# Reading an antibody interface on UPF0235 protein A2359_04885

The target is the bacterial UPF0235 protein A2359_04885. Structures are computed, and every effect on binding comes from a calculation, not an experiment.

Target: MRIYVRVTPRAGKNEVLKISEGEYKVKVTAPPERGRANEKVIELLACHFEVPKSLVKIIAGKTARVKIIDVG

Starting antibody Fv: VH: QVQLQQSGAELVRPGASVTLSCKASGYTFTYLDIHWVKQTPVHGLEWIGTIFPGDGDTAYNQKFKGKAILTAGKSSSTAYMELRSLTSEDSAVYYCTGQLLDLVYWGQGTLVTVSA VL: DVVMTQTPLSLPVSLGDQASISCRSSQSLEDSDGYADLHWYLQKPGQSPNLLIYKVSDRASGVPDRFSGSGSGTDFTLKISRVEAEDLGVYFCSQGGFSPYTFGGGTKLEIK

Predicted starting complex, target first:
Amino acid sequence: MRIYVRVTPRAGKNEVLKISEGEYKVKVTAPPERGRANEKVIELLACHFEVPKSLVKIIAGKTARVKIIDVG
Amino acid sequence: QVQLQQSGAELVRPGASVTLSCKASGYTFTYLDIHWVKQTPVHGLEWIGTIFPGDGDTAYNQKFKGKAILTAGKSSSTAYMELRSLTSEDSAVYYCTGQLLDLVYWGQGTLVTVSA
Amino acid sequence: DVVMTQTPLSLPVSLGDQASISCRSSQSLEDSDGYADLHWYLQKPGQSPNLLIYKVSDRASGVPDRFSGSGSGTDFTLKISRVEAEDLGVYFCSQGGFSPYTFGGGTKLEIK
Repeated sequence: MRIYVRVTPRAGKNEVLKISEGEYKVKVTAPPERGRANEKVIELLACHFEVPKSLVKIIAGKTARVKIIDVG
Repeated sequence: QVQLQQSGAELVRPGASVTLSCKASGYTFTYLDIHWVKQTPVHGLEWIGTIFPGDGDTAYNQKFKGKAILTAGKSSSTAYMELRSLTSEDSAVYYCTGQLLDLVYWGQGTLVTVSA
Repeated sequence: DVVMTQTPLSLPVSLGDQASISCRSSQSLEDSDGYADLHWYLQKPGQSPNLLIYKVSDRASGVPDRFSGSGSGTDFTLKISRVEAEDLGVYFCSQGGFSPYTFGGGTKLEIK
């Protein structure tokens, strides 16, 4: 499935929140530099949807605050 | 399509401050990353910083920290850049850009001339 | 800072010529997936820059297929298969993967 994800880096905690159907907010403690926030986003979404990390892919907006991500 | 309309040219004195605006339309403002870019003949294109209107966060080029202040009004779909303590080095064309995912849209630019 | 070096600085052509513009970065722009946030812009005389190519090789909407981007690592190329009058202006590459985001110095495509 394909979802929109708003990423908040340097957050106080790691967290996945469903905002609406197909839209999520992901908070990560990791900084945005060198793809560290993106790596944690993939990890948290994989855990949330109970799928392997290899099935969670950022398909658009790798360097944008709002991303499109495929799960599964 | 995303469209960005910037405020008009500014003629200002050294030591003053100026605020430039950038009104976005054609897409949800809070899904855009708004970048500001300076263009001069000597230095070419320089990234100043980014504001993320959806959460109000900012990131700055270290070179422009203290010179530029980025804000945004969600209800007006407008991003703002204040330039402080102007010198002749600040004379340039300033662009705002709107990034939607991997795509980047440019405003028309605002000429700032700092003259004694 | 990642330094983006463009060559040539000026590229005089006749209409219908092929053109090739190089952009080199001071460090690899690729992430572990081979993704590089490398973009090309065209600034026509008297206008703002406009996005031409994103993600190394993807054409923005409405960009003719005579424009192609390629490259990897530190070396990237923009090619124009047959230059038209509307293609004249200054071309910039940029990277948005590493803060601060940086631009190449530009390449002016102009008539001989």

Numbering is sequential along each chain. Binder residues are marked VH or VL; the rest are the target's.

The Fv sits across several strands and the Gly61–Arg65 loop. VH Leu101 lies against Ala60 and Ile68, VH Asp55 and Asp57 pair with Arg65, and VL Asp31 and Asp33 pair with Lys62. Each mutant is built from and compared with the working design, the best so far.

## Mutant 1

What happens with tyrosine in place of VH Gly54 and isoleucine in place of VH Leu101?

Prediction: Binding is greatly reduced. VH Tyr54, in CDR-H2, fills space against Arg6 and Lys25, while VH Ile101, in CDR-H3, trades Lys67 for Val66. The salt bridge from VH Asp55 to Arg65 disappears, possibly outweighing the added packing.

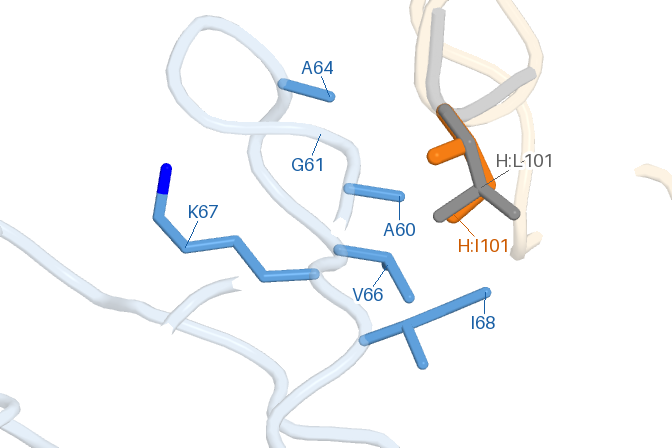
Isoleucine (orange) in place of VH Leu101 (gray), with target Ala60, Val66 and Ile68 (blue). Dashes in these pictures mark polar contacts in a single prediction; a bond that most other predictions lack is treated as absent in the text.

## Mutant 2

How do glycine in place of VH Asp55 and glutamate in place of VL Lys55 fare?

Prediction: The modelled interface deteriorates sharply. Glycine cannot pair with Arg65, and the CDR-L2 glutamate only grazes Lys62. VL Asp31 and Asp33 also release Lys62, and new contacts with Tyr4 and Glu39 apparently cannot compensate.

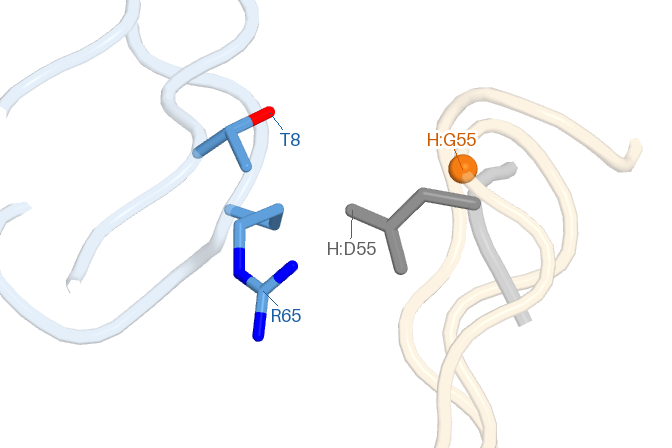
Glycine in place of VH Asp55, with Thr8 and Arg65.

## Mutant 3

What about phenylalanine in place of VH Asp33, tyrosine in place of VH Asp55 and glycine in place of VL Tyr35?

Prediction: A large loss, with no reliable placement of the Fv. The swaps remove acids that held Arg65's backbone and side chain, plus a ring against Lys62; any could matter.

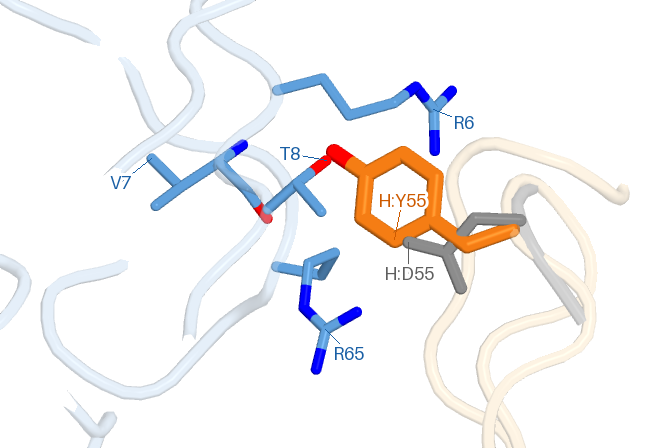
Tyrosine in place of VH Asp55, overlaid on the earlier pose near Arg6 and Arg65.

## Mutant 4

What follows from tryptophan in place of VH Tyr31, tyrosine in place of VH Gly54 and isoleucine in place of VH Leu101?

Prediction: Binding is improved, giving a new working design. CDR-H1 exchanges a hydrogen bond to Glu23 for packing against Tyr4 and Val66. Only VH Trp31 separates this from mutant 1, so it makes the difference in this background, probably by covering nonpolar strand surface.

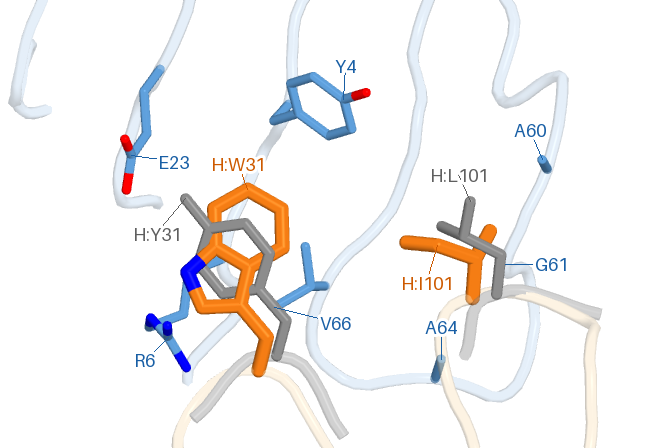
Tryptophan in place of VH Tyr31 and isoleucine in place of VH Leu101, with Tyr4, Glu23, Ala60 and Val66.

## Mutant 5

What do histidine in place of VH Tyr54 and tyrosine in place of VL Phe98 do?

Prediction: Binding is much reduced. The smaller histidine still lies against Arg6, and VL Tyr98 merely brushes Arg34. These contacts do not explain the drop.

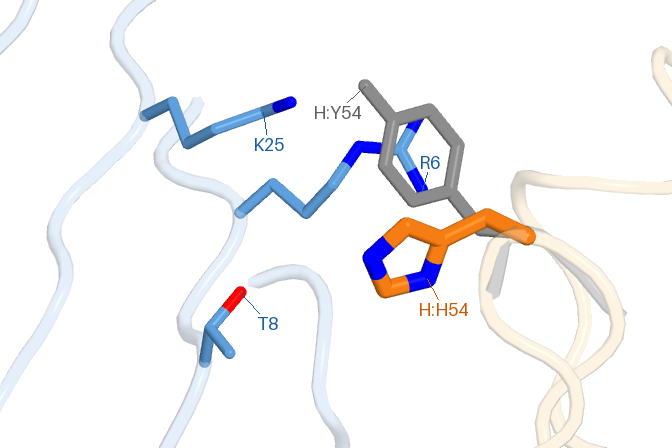
Histidine in place of VH Tyr54, with Arg6 and Lys25.

## Mutant 6

How does asparagine fare in place of both VH Asp33 and VH Ile101?

Prediction: The modelled interface deteriorates badly, leaving no trustworthy pose. Neutralizing VH Asp33 may weaken its hydrogen bond to Arg65's backbone, and a polar amide probably suits Ala60, Val66 and Ile68 poorly.

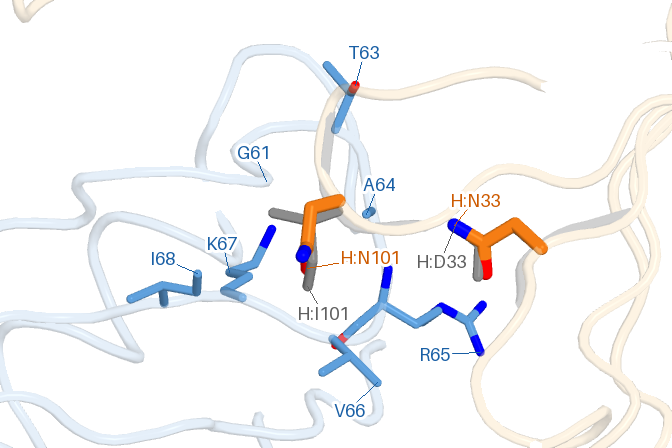
Asparagine in place of VH Asp33 and VH Ile101, overlaid on the earlier pose near Arg65, Val66 and Ile68.

## Mutant 7

What comes of phenylalanine in place of VH Trp31 and asparagine in place of VH Asp102?

Prediction: A steep loss, with the pose uncertain. A smaller ring may cover Tyr4 and Val66 less well, and an amide may hold Gly61's backbone less firmly than the acid did.

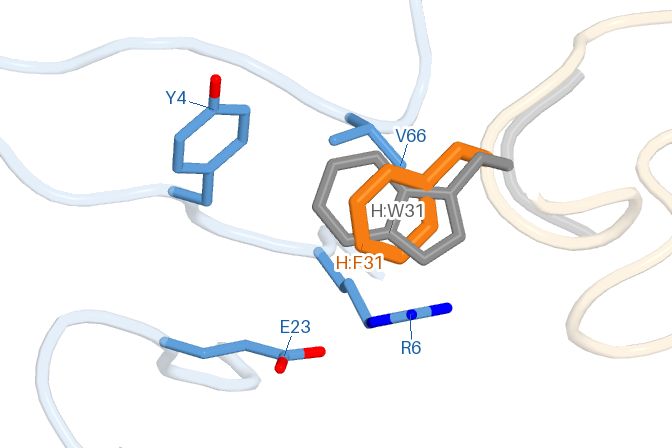
Phenylalanine in place of VH Trp31, with Tyr4 and Val66.

## Mutant 8

What happens with aspartate in place of VL Tyr35 and asparagine in place of VL Gly96?

Prediction: A gain, and both swaps enter the working design. In CDR-L1, a salt bridge replaces ring packing against Lys62. In CDR-L3, asparagine packs against Thr63 and hydrogen-bonds to it, a bond VL Asp37 gives up. Either polar match could contribute.

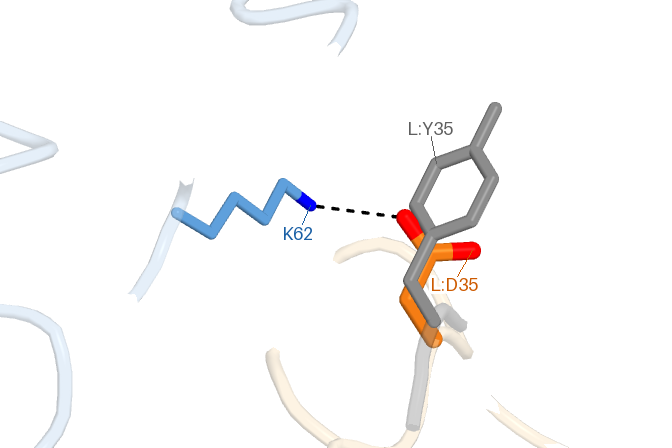
Aspartate in place of VL Tyr35, with Lys62.

## Mutant 9

What about tryptophan in place of VH Tyr54, glycine in place of VL Asp35 and arginine in place of VL Lys55?

Prediction: Binding is reduced. Tryptophan keeps Arg6 but lacks the hydrogen bond VH Tyr54 now makes to Lys25. Lys62 loses VL Asp31 and Asp35 as partners and gains an arginine neighbor, which probably repels it.

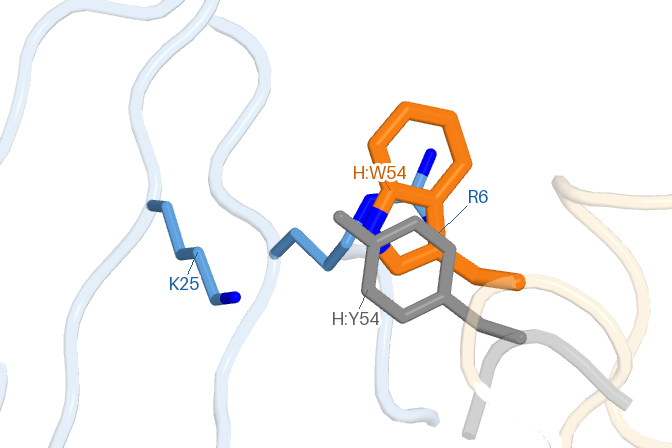
Tryptophan in place of VH Tyr54, with Arg6 and Lys25.

## Mutant 10

How do tyrosine in place of VH Asp33 and aspartate in place of VH Tyr54 fare?

Prediction: The modelled interface deteriorates. VH Asp54 pairs with Arg6 but gives up Lys25, and VH Tyr33 rests against Arg65 without bonding to its backbone. VH Thr30's backbone hydrogen bond to Arg6 also goes. These losses seemingly outweigh the new salt bridge.

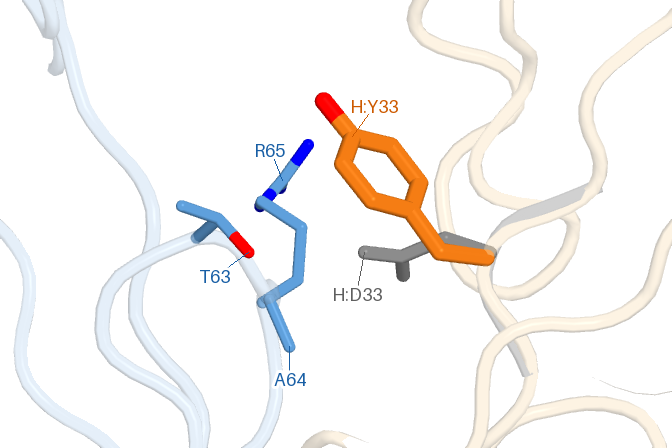
Tyrosine in place of VH Asp33, with Ala64 and Arg65.

## Mutant 11

What follows from aspartate in place of VH Phe52, phenylalanine in place of VH Tyr54 and leucine in place of VH Ile101?

Prediction: Binding falls heavily. VH Asp52 touches Arg65 without forming a salt bridge, phenylalanine has no hydroxyl for Lys25, and leucine resumes its starting contacts. Losing the ring against Arg65 is one possible cause.

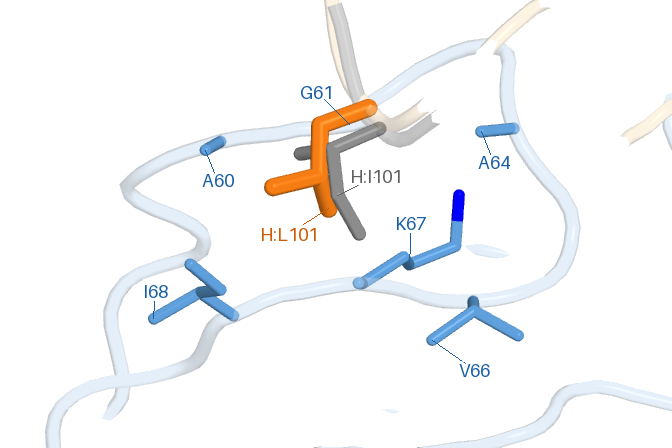
Leucine in place of VH Ile101, with Ala60, Lys67 and Ile68.

## Mutant 12

What do glycine in place of VH Tyr54 and leucine in place of VL Gly97 do?

Prediction: A loss. Glycine surrenders Lys25 and most contact with Arg6. The leucine finds no lasting partner, while VL Asp37 and Asn96 let go of Thr63, perhaps because added bulk disturbs CDR-L3.

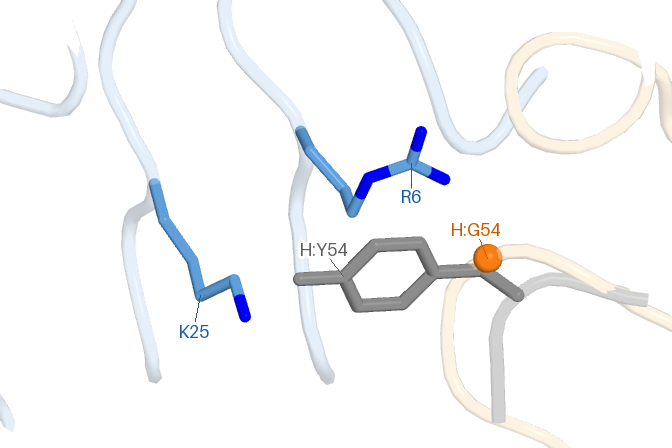
Glycine in place of VH Tyr54, with Arg6 and Lys25.

## Mutant 13

What comes of aspartate in place of VH Tyr54, asparagine in place of VL Ser32 and tyrosine in place of VL Asp37?

Prediction: Binding is essentially unchanged, and the working design stays. A salt bridge to Arg6 may offset the lost Lys25 bond. VL Tyr37 reaches Lys62 as well as Thr63, while VL Asn32 makes no stable contact.

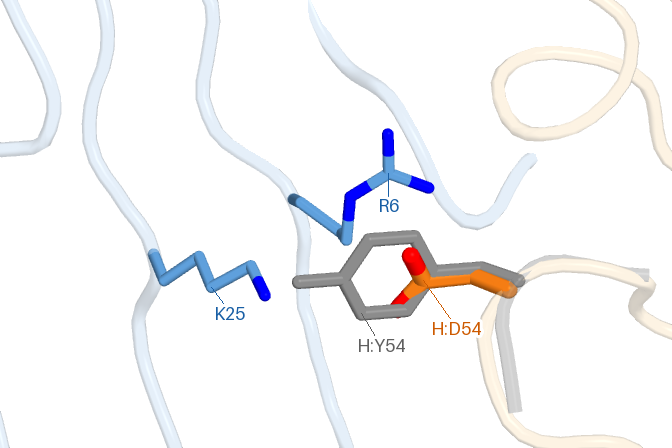
Aspartate in place of VH Tyr54, with Arg6 and Lys25.

## Mutant 14

How does tryptophan fare in place of both VH Asp57 and VH Ile101?

Prediction: Binding is severely reduced, and no dependable pose emerges. Arg65 loses an acidic partner, and tryptophan may be too bulky for isoleucine's spot among Ala60, Val66 and Ile68.

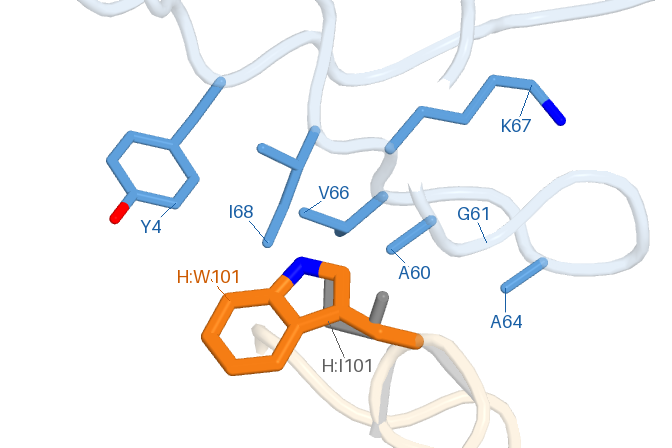
Tryptophan in place of VH Ile101, with Ala60, Val66 and Ile68.

## Mutant 15

What happens with glutamine in place of VL Asp37 and threonine in place of VL Ser99?

Prediction: The modelled interface improves, and both swaps are kept. Glutamine lies against Thr63 as aspartate did, and VL Thr99, like serine, has no persistent target contact. A neutral amide may sit more comfortably there, but the contacts leave the gain unexplained.

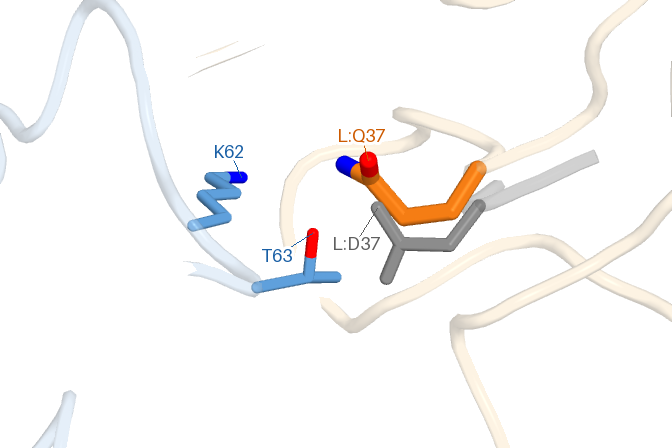
Glutamine in place of VL Asp37, with Lys62 and Thr63.

## Mutant 16

What about tryptophan in place of VH Thr30 and tyrosine in place of VL Asp31?

Prediction: Binding is reduced. VH Trp30 keeps the backbone hydrogen bond to Arg6 and adds nothing. VL Tyr31 only skims Arg34 and Gly35, forfeiting a salt bridge to Lys62, the likelier cost.

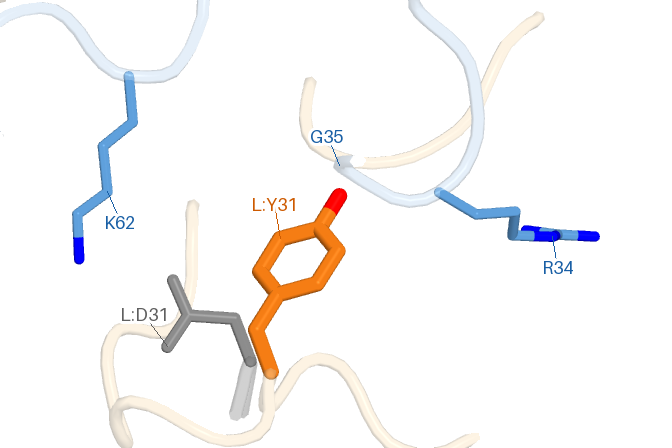
Tyrosine in place of VL Asp31, with Arg34, Gly35 and Lys62.

## The final design

Mutant 15 is the best overall, with a confidently modelled interface and predicted binding far above the start. It carries VH Trp31, Tyr54 and Ile101, and VL Asp35, Gln37, Asn96 and Thr99.

Final sequence: VH: QVQLQQSGAELVRPGASVTLSCKASGYTFTWLDIHWVKQTPVHGLEWIGTIFPYDGDTAYNQKFKGKAILTAGKSSSTAYMELRSLTSEDSAVYYCTGQLIDLVYWGQGTLVTVSA VL: DVVMTQTPLSLPVSLGDQASISCRSSQSLEDSDGDAQLHWYLQKPGQSPNLLIYKVSDRASGVPDRFSGSGSGTDFTLKISRVEAEDLGVYFCSQNGFTPYTFGGGTKLEIK

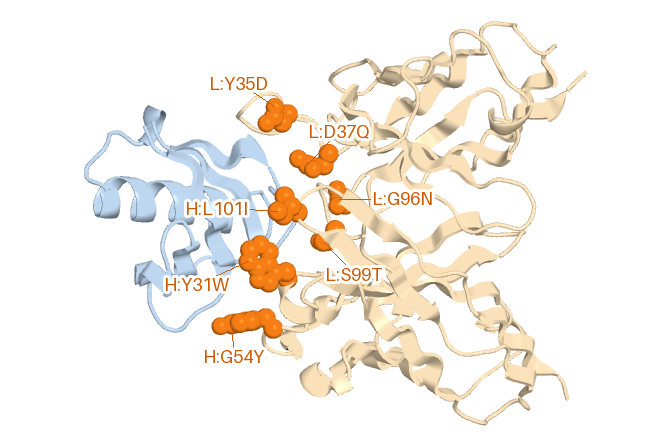
The final complex, with the target pale blue, the binder pale orange and changed side chains as orange spheres.

## What this target wants

The predictions favor acids around the target's basic loop: VL Asp31, Asp33 and Asp35 for Lys62, and VH Asp55 and Asp57 for Arg65, with VH Phe52 alongside. VH Asp33 and Asp102 bond to that loop's backbone, while Thr63 suits the amides of VH Gln99, VL Gln37 and VL Asn96.

On the strands, they favor VH Trp31 over Tyr4 and Val66, a medium aliphatic residue such as VH Ile101 against Ala60 and Ile68, and VH Tyr54 spanning Arg6 and Lys25, though aspartate may be tolerated there.

They argue against removing the acids that hold the loop, adding positive charge near Lys62, or putting polar or oversized side chains at VH 101. Because swaps came in groups, most of these preferences remain inferences.